# Reading a nanobody's interface with a Peniophora DRBM protein

The target is a DRBM domain-containing protein from an unclassified Peniophora.

Target sequence: MSEQVPKFSDSIDYIVRLHNYLSRIKQVDKFEWVCSVSGAANNHIHTAQAKLNGEVIAIGTGSARNVAKRLAAYDALSKLEPGQLV

Starting nanobody, numbered sequentially along the chain: QVQLVESGGGSVQAGGSLRLSCAASGSISSFNAMGWYRQAPGKQRELVAAIARLGITKYADFVKGRFTISRDNAKNTVYLQMNSLKPEDTAVYYCKARLVSTTRGYREYDYWGQGTQVTVSS

Here is the predicted structure of the unmutated complex.
């Protein structure tokens, strides 16, 4: 079998998964989202930054706030959980 | 665009040690994760050890404390210190790196090295 590293999936709630991971390692209280919007009124670009202990560890962009957050959460998990995302 | 170059393989007697290195080339200074896989003839490639960008490590069960993965982020280099080697560790060892981009649509890149042979004689 090829070593299929799990790829981003539209069916997975990465925001919840990131929260559960951070809870497991006792880091939830050091985590925050920082979200912003840019672009034209009918074509907004949402940016979500995942911050841990004051440092931006992951970023996502998308057409809606939760799209941006899901991508940022996936990026964060790929940097935190080597066995899940290598 | 990105190349991974392994070094440090070779032949050793059982009980011996080897240190593998994997250096990334190109303009990318950080990966989401890097790791080592191995493949013996006739077997599937299997994870040996992985290290995430933020420092958490994972080892395959067969490692049993004998190998240590480490990373030098300034050099984009990953190491595998292999101690107490056994004949069953004989394999080609491959470095892998994973880069995820989430700021201009989702993109995911897996990079593999060409492999370095490790041979352990009893």
């Amino acid at each position: 079998m090829s070593e299929q590293v799990p790829k981003f999936s539209d069916s997975i709630d990465y925001i919840v998964r990131l929260h559960n991971y951070l809870s497991r390692i006792k880091q939830v209280d050091k985590f925050e989202w920082v979200c912003s919007v840019s672009g034209a009124a009918n074509n907004h670009i949402h940016t979500a930054q995942a911050k841990l202990n004051g440092e931006v560890i992951a970023i996502g962009t998308g057409s809606a706030r939760n799209v941006a957050k899901r991508l940022a959460a996936y990026d964060a998990l790929s940097k935190l959980e080597p066995g899940q995302l290598v | 665009q990105v190349q991974l170059v392994e070094s440090g393989g070779g032949s050793v007697q059982a009980g011996g040690s080897l240190r593998l290195s994997c250096a990334a080339s190109g303009s990318i200074s950080s990966f989401n994760a890097m790791g080592w896989y191995r493949q013996a003839p006739g077997k599937q490639r299997e994870l040996v050890a992985a290290i995430a960008r933020l420092g958490i490590t994972k080892y395959a069960d067969f490692v049993k404390g004998r190998f240590t993965i480490s990373r030098d982020n300034a050099k984009n280099t990953v190491y595998l210190q292999m101690n107490s080697l056994k004949p069953e560790d004989t394999a080609v060892y491959y470095c892998k790196a994973r880069l995820v981009s989430t700021t201009r649509g989702y993109r995911e890149y897996d990079y593999w090295g060409q492999g370095t042979q490790v041979t352990v004689s009893s």

Every structure and binding outcome here is a computed prediction rather than a measurement.

## The binder's loops and the target's helical face

Does R104P leave the target bound more firmly in the model than its parent, the starting nanobody, does?

Result: No, predicted binding is less firm. Arg104 in CDR3 only grazes the target's Thr61, yet the mutant has no reliable bound position. Proline restricts the backbone, so it may distort the loop.

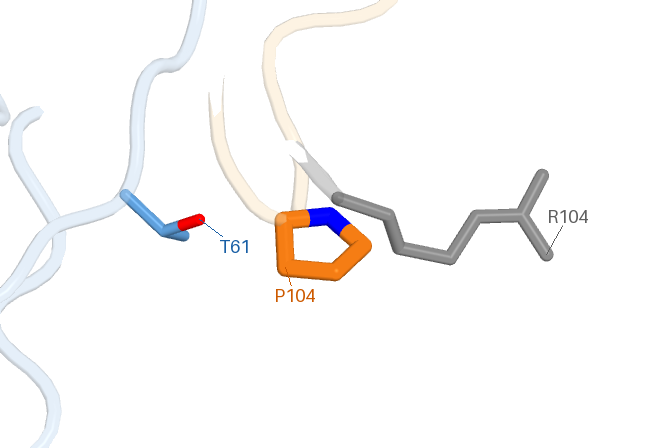
R104P beside target Thr61, with the old side chain gray, the new one orange and the target blue. The close-ups each come from a single predicted structure, whose polar contacts are dashed; the text goes by what most predictions agree on, which may be fewer bonds.

Which way does I51P shift affinity?

Result: Downward; affinity is expected to drop. Ile51 in CDR2 scarcely meets the target's Pro82, but with proline the binder's placement becomes uncertain. The isoleucine probably matters more for supporting CDR2 than for direct contact.

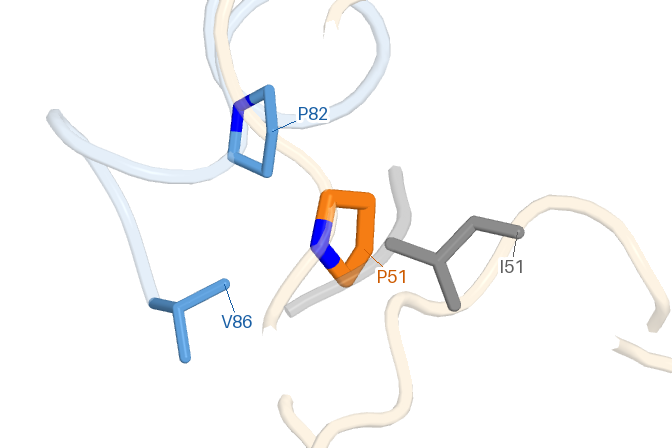
I51P laid onto the parent's pose, with target Pro82 and Val86.

Is V100I neutral as far as binding goes?

Result: No, it is predicted to be detrimental. Val100 in CDR3 rests against the target's Tyr74, and the mutant yields no convincing complex. Isoleucine is only a carbon larger, which suggests there is little spare room here.

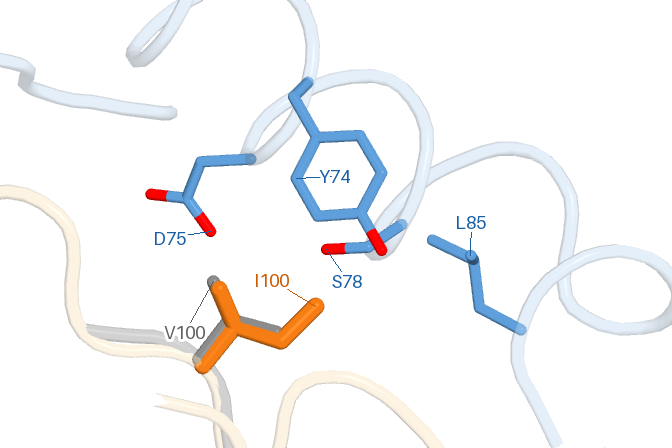
V100I with target Tyr74, Asp75, Ser78 and Leu85.

If we make N32D+L54I+R98D, do we lose affinity?

Result: Yes, modelled affinity falls, and the pose becomes uncertain. In the parent, Asn32 hydrogen-bonds to target Asp75 and Ser78, Leu54 lies against target Ile57, Lys79 and Leu80, and Arg98 meets target Val5 and Leu85. An aspartate at 32 could repel Asp75, but the three mutations cannot be judged separately.

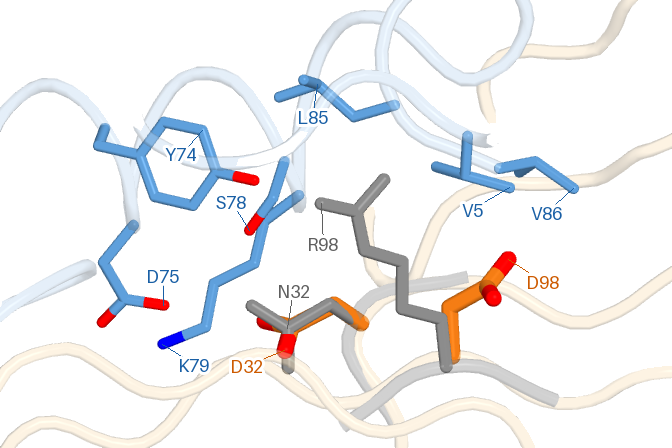
R98D and N32D laid onto the parent's pose, with target residues including Val5, Asp75, Ser78 and Leu85.

What do you think: does Y106I hold the target more firmly than the parent?

Result: Yes, far more firmly in the prediction, and this mutant becomes the parent. Tyr106 lies against target Phe8, Leu71 and Tyr74 and hydrogen-bonds to the Phe8 backbone. Isoleucine keeps the packing and gives up the bond, while the binder's Glu108 gains one to that backbone. A compact hydrophobic side chain may cover this patch while letting its neighbour settle in.

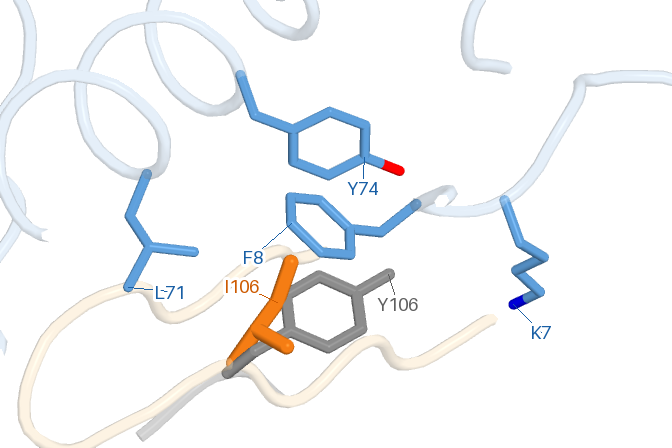
Y106I with target Lys7, Phe8, Leu71 and Tyr74.

Can you predict where L54D+T57W+K58S takes affinity?

Result: Steeply downward, by the computation, with no dependable pose. The binder's Thr57 and Lys58 only brush the target near Pro82, whereas Leu54 nestles against target Ile57, Lys79 and Leu80. Placing a charge against that largely greasy surface is a plausible cause, though the other mutations may contribute.

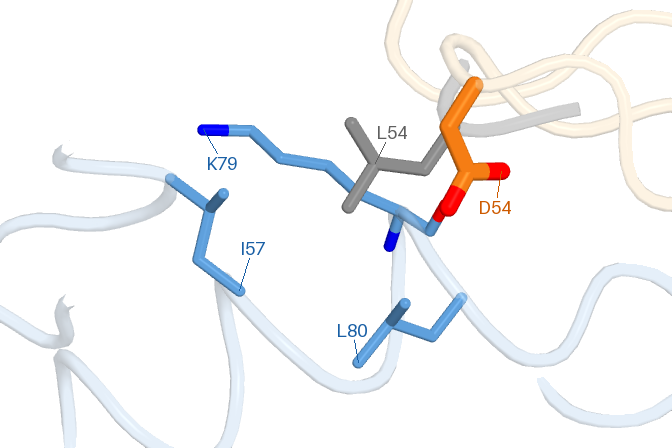
L54D laid onto the parent's pose, with target Ile57, Lys79 and Leu80.

## CDR3 and the surface around target Lys7 and Tyr74

Is R98K a neutral exchange?

Result: No, predicted binding suffers. In the current parent, Arg98 lies against the like-charged target Lys7 and hydrogen-bonds to target Tyr74 and the Leu85 backbone. Lysine bonds to the backbone of target Gln84 instead, and the binder gains some contact with Leu85 elsewhere. Preserving the charge apparently does not preserve the fit.

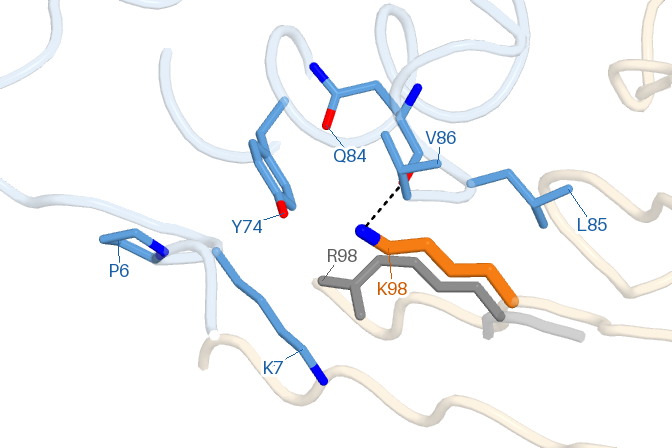
R98K with target residues including Lys7, Tyr74, Gln84 and Leu85.

Does T102F cost us affinity?

Result: Yes, computed affinity falls. Thr102 hydrogen-bonds to the backbone of target Ile59 and pairs, main chain to main chain, with target Thr61. Phenylalanine loses these bonds and lies against target Tyr74 and Asp75, while the binder's Asn32 loses its bond to Asp75. A small polar residue seems better suited to this strand.

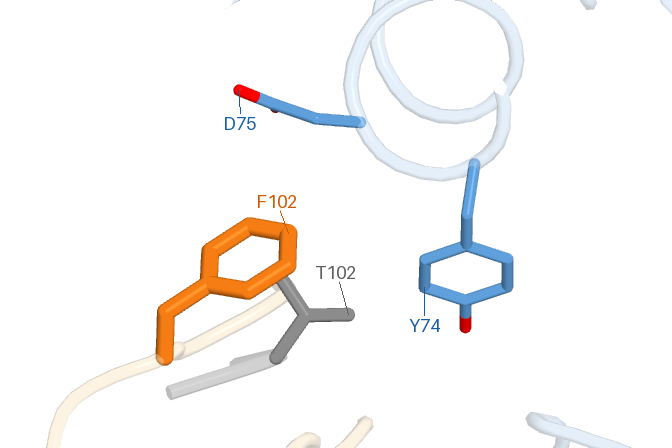
T102F with target Tyr74 and Asp75, the old binder laid onto the new pose.

Would A33S+G105L+D110Y give a firmer hold than the parent?

Result: No, the predicted hold is much weaker, and the binder cannot be placed with confidence. In the parent, Ala33 touches target Val86, Gly105 skims target Leu71, and Asp110 forms a salt bridge with target Lys7. Tyrosine cannot replace that charge pairing, although a more polar residue 33 or a less flexible residue 105 could also hurt.

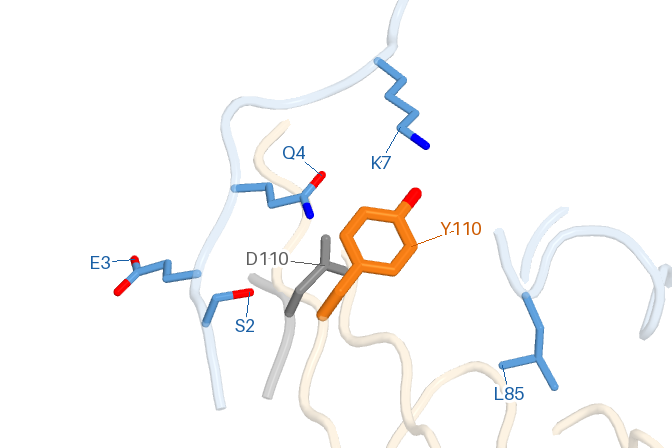
D110Y with target Ser2, Glu3, Gln4, Lys7 and Leu85.

In which direction does E108Y move affinity?

Result: Downward; a large drop is expected. Glu108 fits against target Lys7, Phe8 and Tyr74, hydrogen-bonding to Tyr74 and the Phe8 backbone. The mutant has no trustworthy pose. A bulky neutral ring probably cannot reproduce the carboxylate's bonds or complement the nearby lysine.

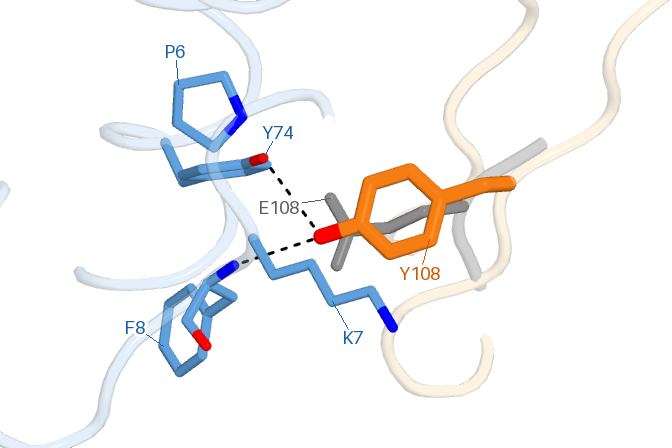
E108Y with target Pro6, Lys7, Phe8 and Tyr74.

## Target Lys79 and the two ends of the target chain

Is binding indifferent to R53F?

Result: No, the mutation is predicted to be beneficial, and it is carried forward. Arg53 puts a positive charge beside the target's Lys79. Phenylalanine still lies against that lysine and adds a main-chain hydrogen bond with it, so relief of repulsion is a likely explanation. Farther away, the binder's Arg98 and Glu108 gain bonds to the backbone of target Val5.

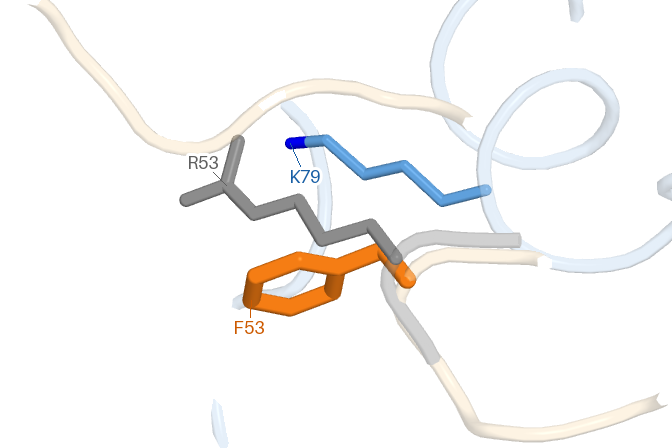
R53F beside target Lys79.

If we introduce Y109H, do we give up affinity?

Result: Yes, it falls in the model. Tyr109 leans on target Gln4, whereas histidine finds no lasting contact. The binder's newly gained bonds to target Val5 disappear too, suggesting that the larger ring helps hold CDR3 along the target's N-terminal segment.

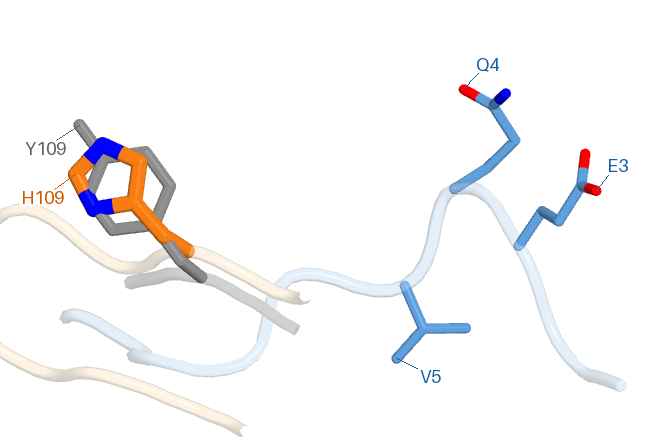
Y109H with target Glu3, Gln4 and Val5.

I'm curious what you expect of I56G+R98H+S101I: is the target bound more firmly than by the parent?

Result: Yes, predicted binding is firmer, and all three mutations pass into the parent. Gly56 gives up isoleucine's packing against target Tyr21 and Pro82, while the binder's Ala52 gains contact with target Lys79 and Glu81. His98 loses the bond to target Val5 but lies against target Lys7 and Leu85. Residue 101 has no stable contact before or after. Mostly uncharged histidine may suit Lys7 better than arginine does, but no single mutation can claim the gain.

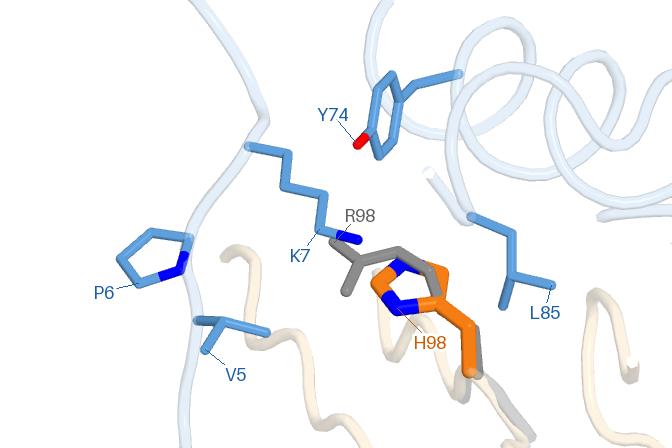
R98H with target Val5, Pro6, Lys7, Tyr74 and Leu85.

Which way does F53S+G56I+I106Y send affinity?

Result: Neither way; predicted affinity is about the same, and the parent stays. Ser53 nearly lets go of target Lys79, Ile56 meets target Leu80 and Pro82, and Tyr106 hydrogen-bonds to the backbone of target Lys7 and Phe8 as the binder's Glu108 loses its Phe8 bond. Gains and losses may cancel, or isoleucine's earlier advantage at 106 may depend on its surroundings.

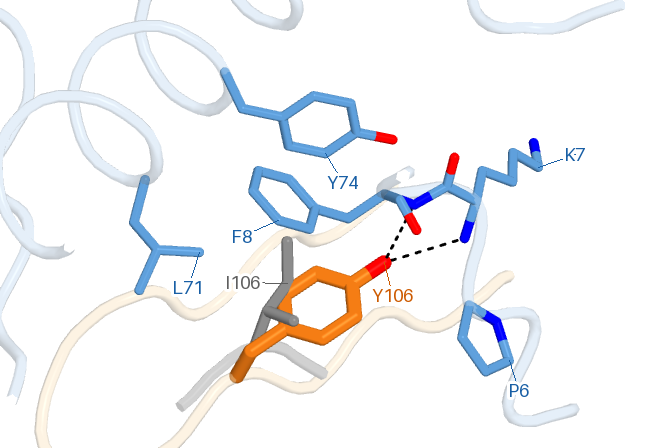
I106Y with target Pro6, Lys7, Phe8, Leu71 and Tyr74.

Does A52Y count as neutral?

Result: No, it is computed to be detrimental. Ala52 tucks against the target helix from Lys79 through Pro82. Tyrosine retains only Pro82 from that stretch and adds a hydrogen bond to the backbone of target Gly83. The ring is probably too large for such a close approach.

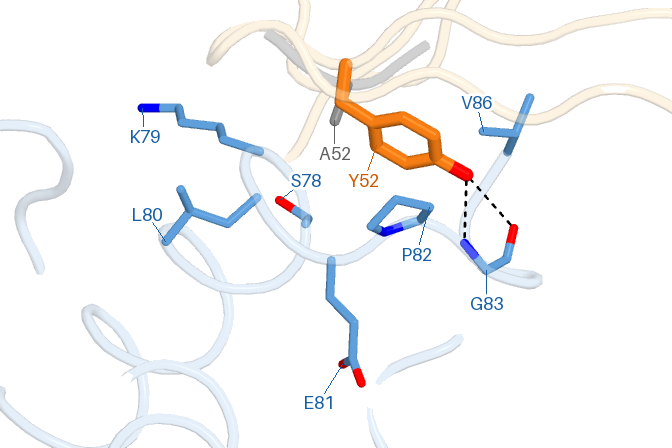
A52Y with target Ser78 through Gly83, and Val86.

Do we lose affinity with K96V?

Result: No, modelled affinity is roughly kept, though the mutation is not carried forward. Lys96 touches target Leu85 and bonds to its backbone, but also sits near the positive target Lys7. Valine makes no persistent contact, and the binder's Asp110 loses its hold on target Glu3 and Val5. Removing the repulsion may offset these losses.

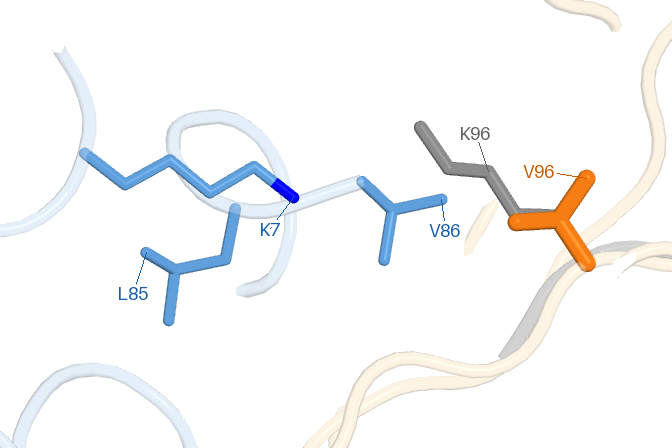
K96V with target Lys7, Leu85 and Val86.

Does Y109P tighten the parent's grip?

Result: No, the predicted grip is far weaker, and no credible pose emerges. Proline removes the ring that meets target Gln4. It may also bend a stretch where the binder's Glu108 and Asp110 pair with the target's backbone, which would explain why it fares worse than histidine did.

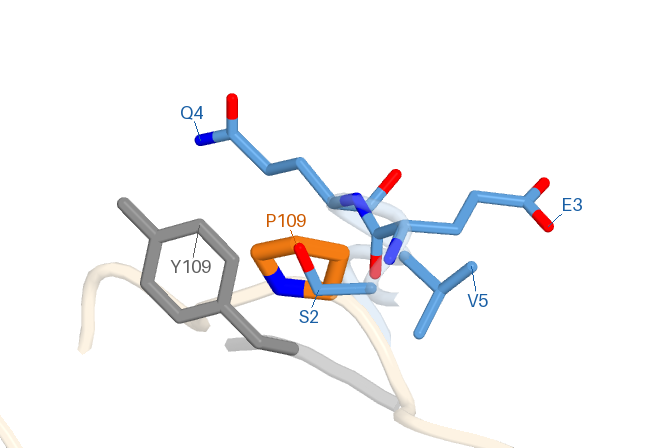
Y109P laid onto the parent's pose, with target Ser2, Glu3, Gln4 and Val5.

Where would you expect N32F+F53Y+Y111S to move affinity?

Result: Downward, and sharply so in the prediction. Phe32 has no consistent contact, forfeiting asparagine's hydrogen bonds to target Asp75 and Ser78. Tyr53 stays against target Lys79 but loses the main-chain bond, and Ser111 trades packing against target Ser2 for a hydrogen bond. Losing Asn32 is a reasonable suspect, although it is never mutated alone.

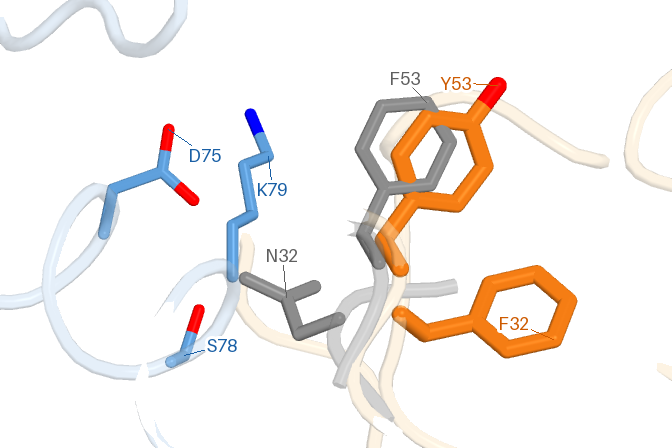
N32F and F53Y with target Asp75, Ser78 and Lys79.

## The interface as a whole

The best design carries R53F+I56G+R98H+S101I+Y106I. Its interface is modelled with confidence, and it is predicted to bind far better than the starting nanobody.

Final sequence: QVQLVESGGGSVQAGGSLRLSCAASGSISSFNAMGWYRQAPGKQRELVAAIAFLGGTKYADFVKGRFTISRDNAKNTVYLQMNSLKPEDTAVYYCKAHLVITTRGIREYDYWGQGTQVTVSS

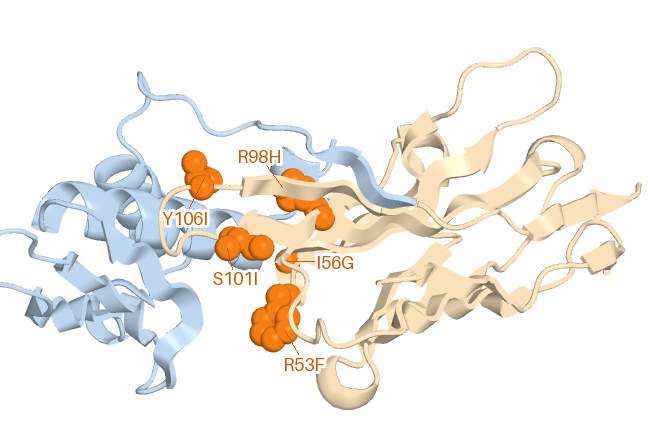
The final complex, with the target pale blue, the binder pale orange and side chains that differ from the start as orange spheres.

So what does this target want from a binder? Along its N-terminal segment, the predictions favor a CDR3 that pairs backbone to backbone, with Tyr109 against target Gln4, Glu108 bonding to target Phe8 and Tyr74, and probably Asp110 answering the charge of target Lys7. Around target Tyr74 they favor compact hydrophobic residues, Val100 and Ile106, with the small, polar Thr102 securing the strand at target Ile59 and Thr61.

Against the helix around target Lys79, they favor a tiny side chain at binder position 52 and an uncharged one such as phenylalanine at 53. Polar Asn32, hydrophobic Leu54 and His98 also look useful to the binder, though their support comes from combined mutations.

The predictions argue against proline at binder positions 51, 104 and 109, extra bulk at 52, 100, 102 and 108, and a positive charge facing target Lys79.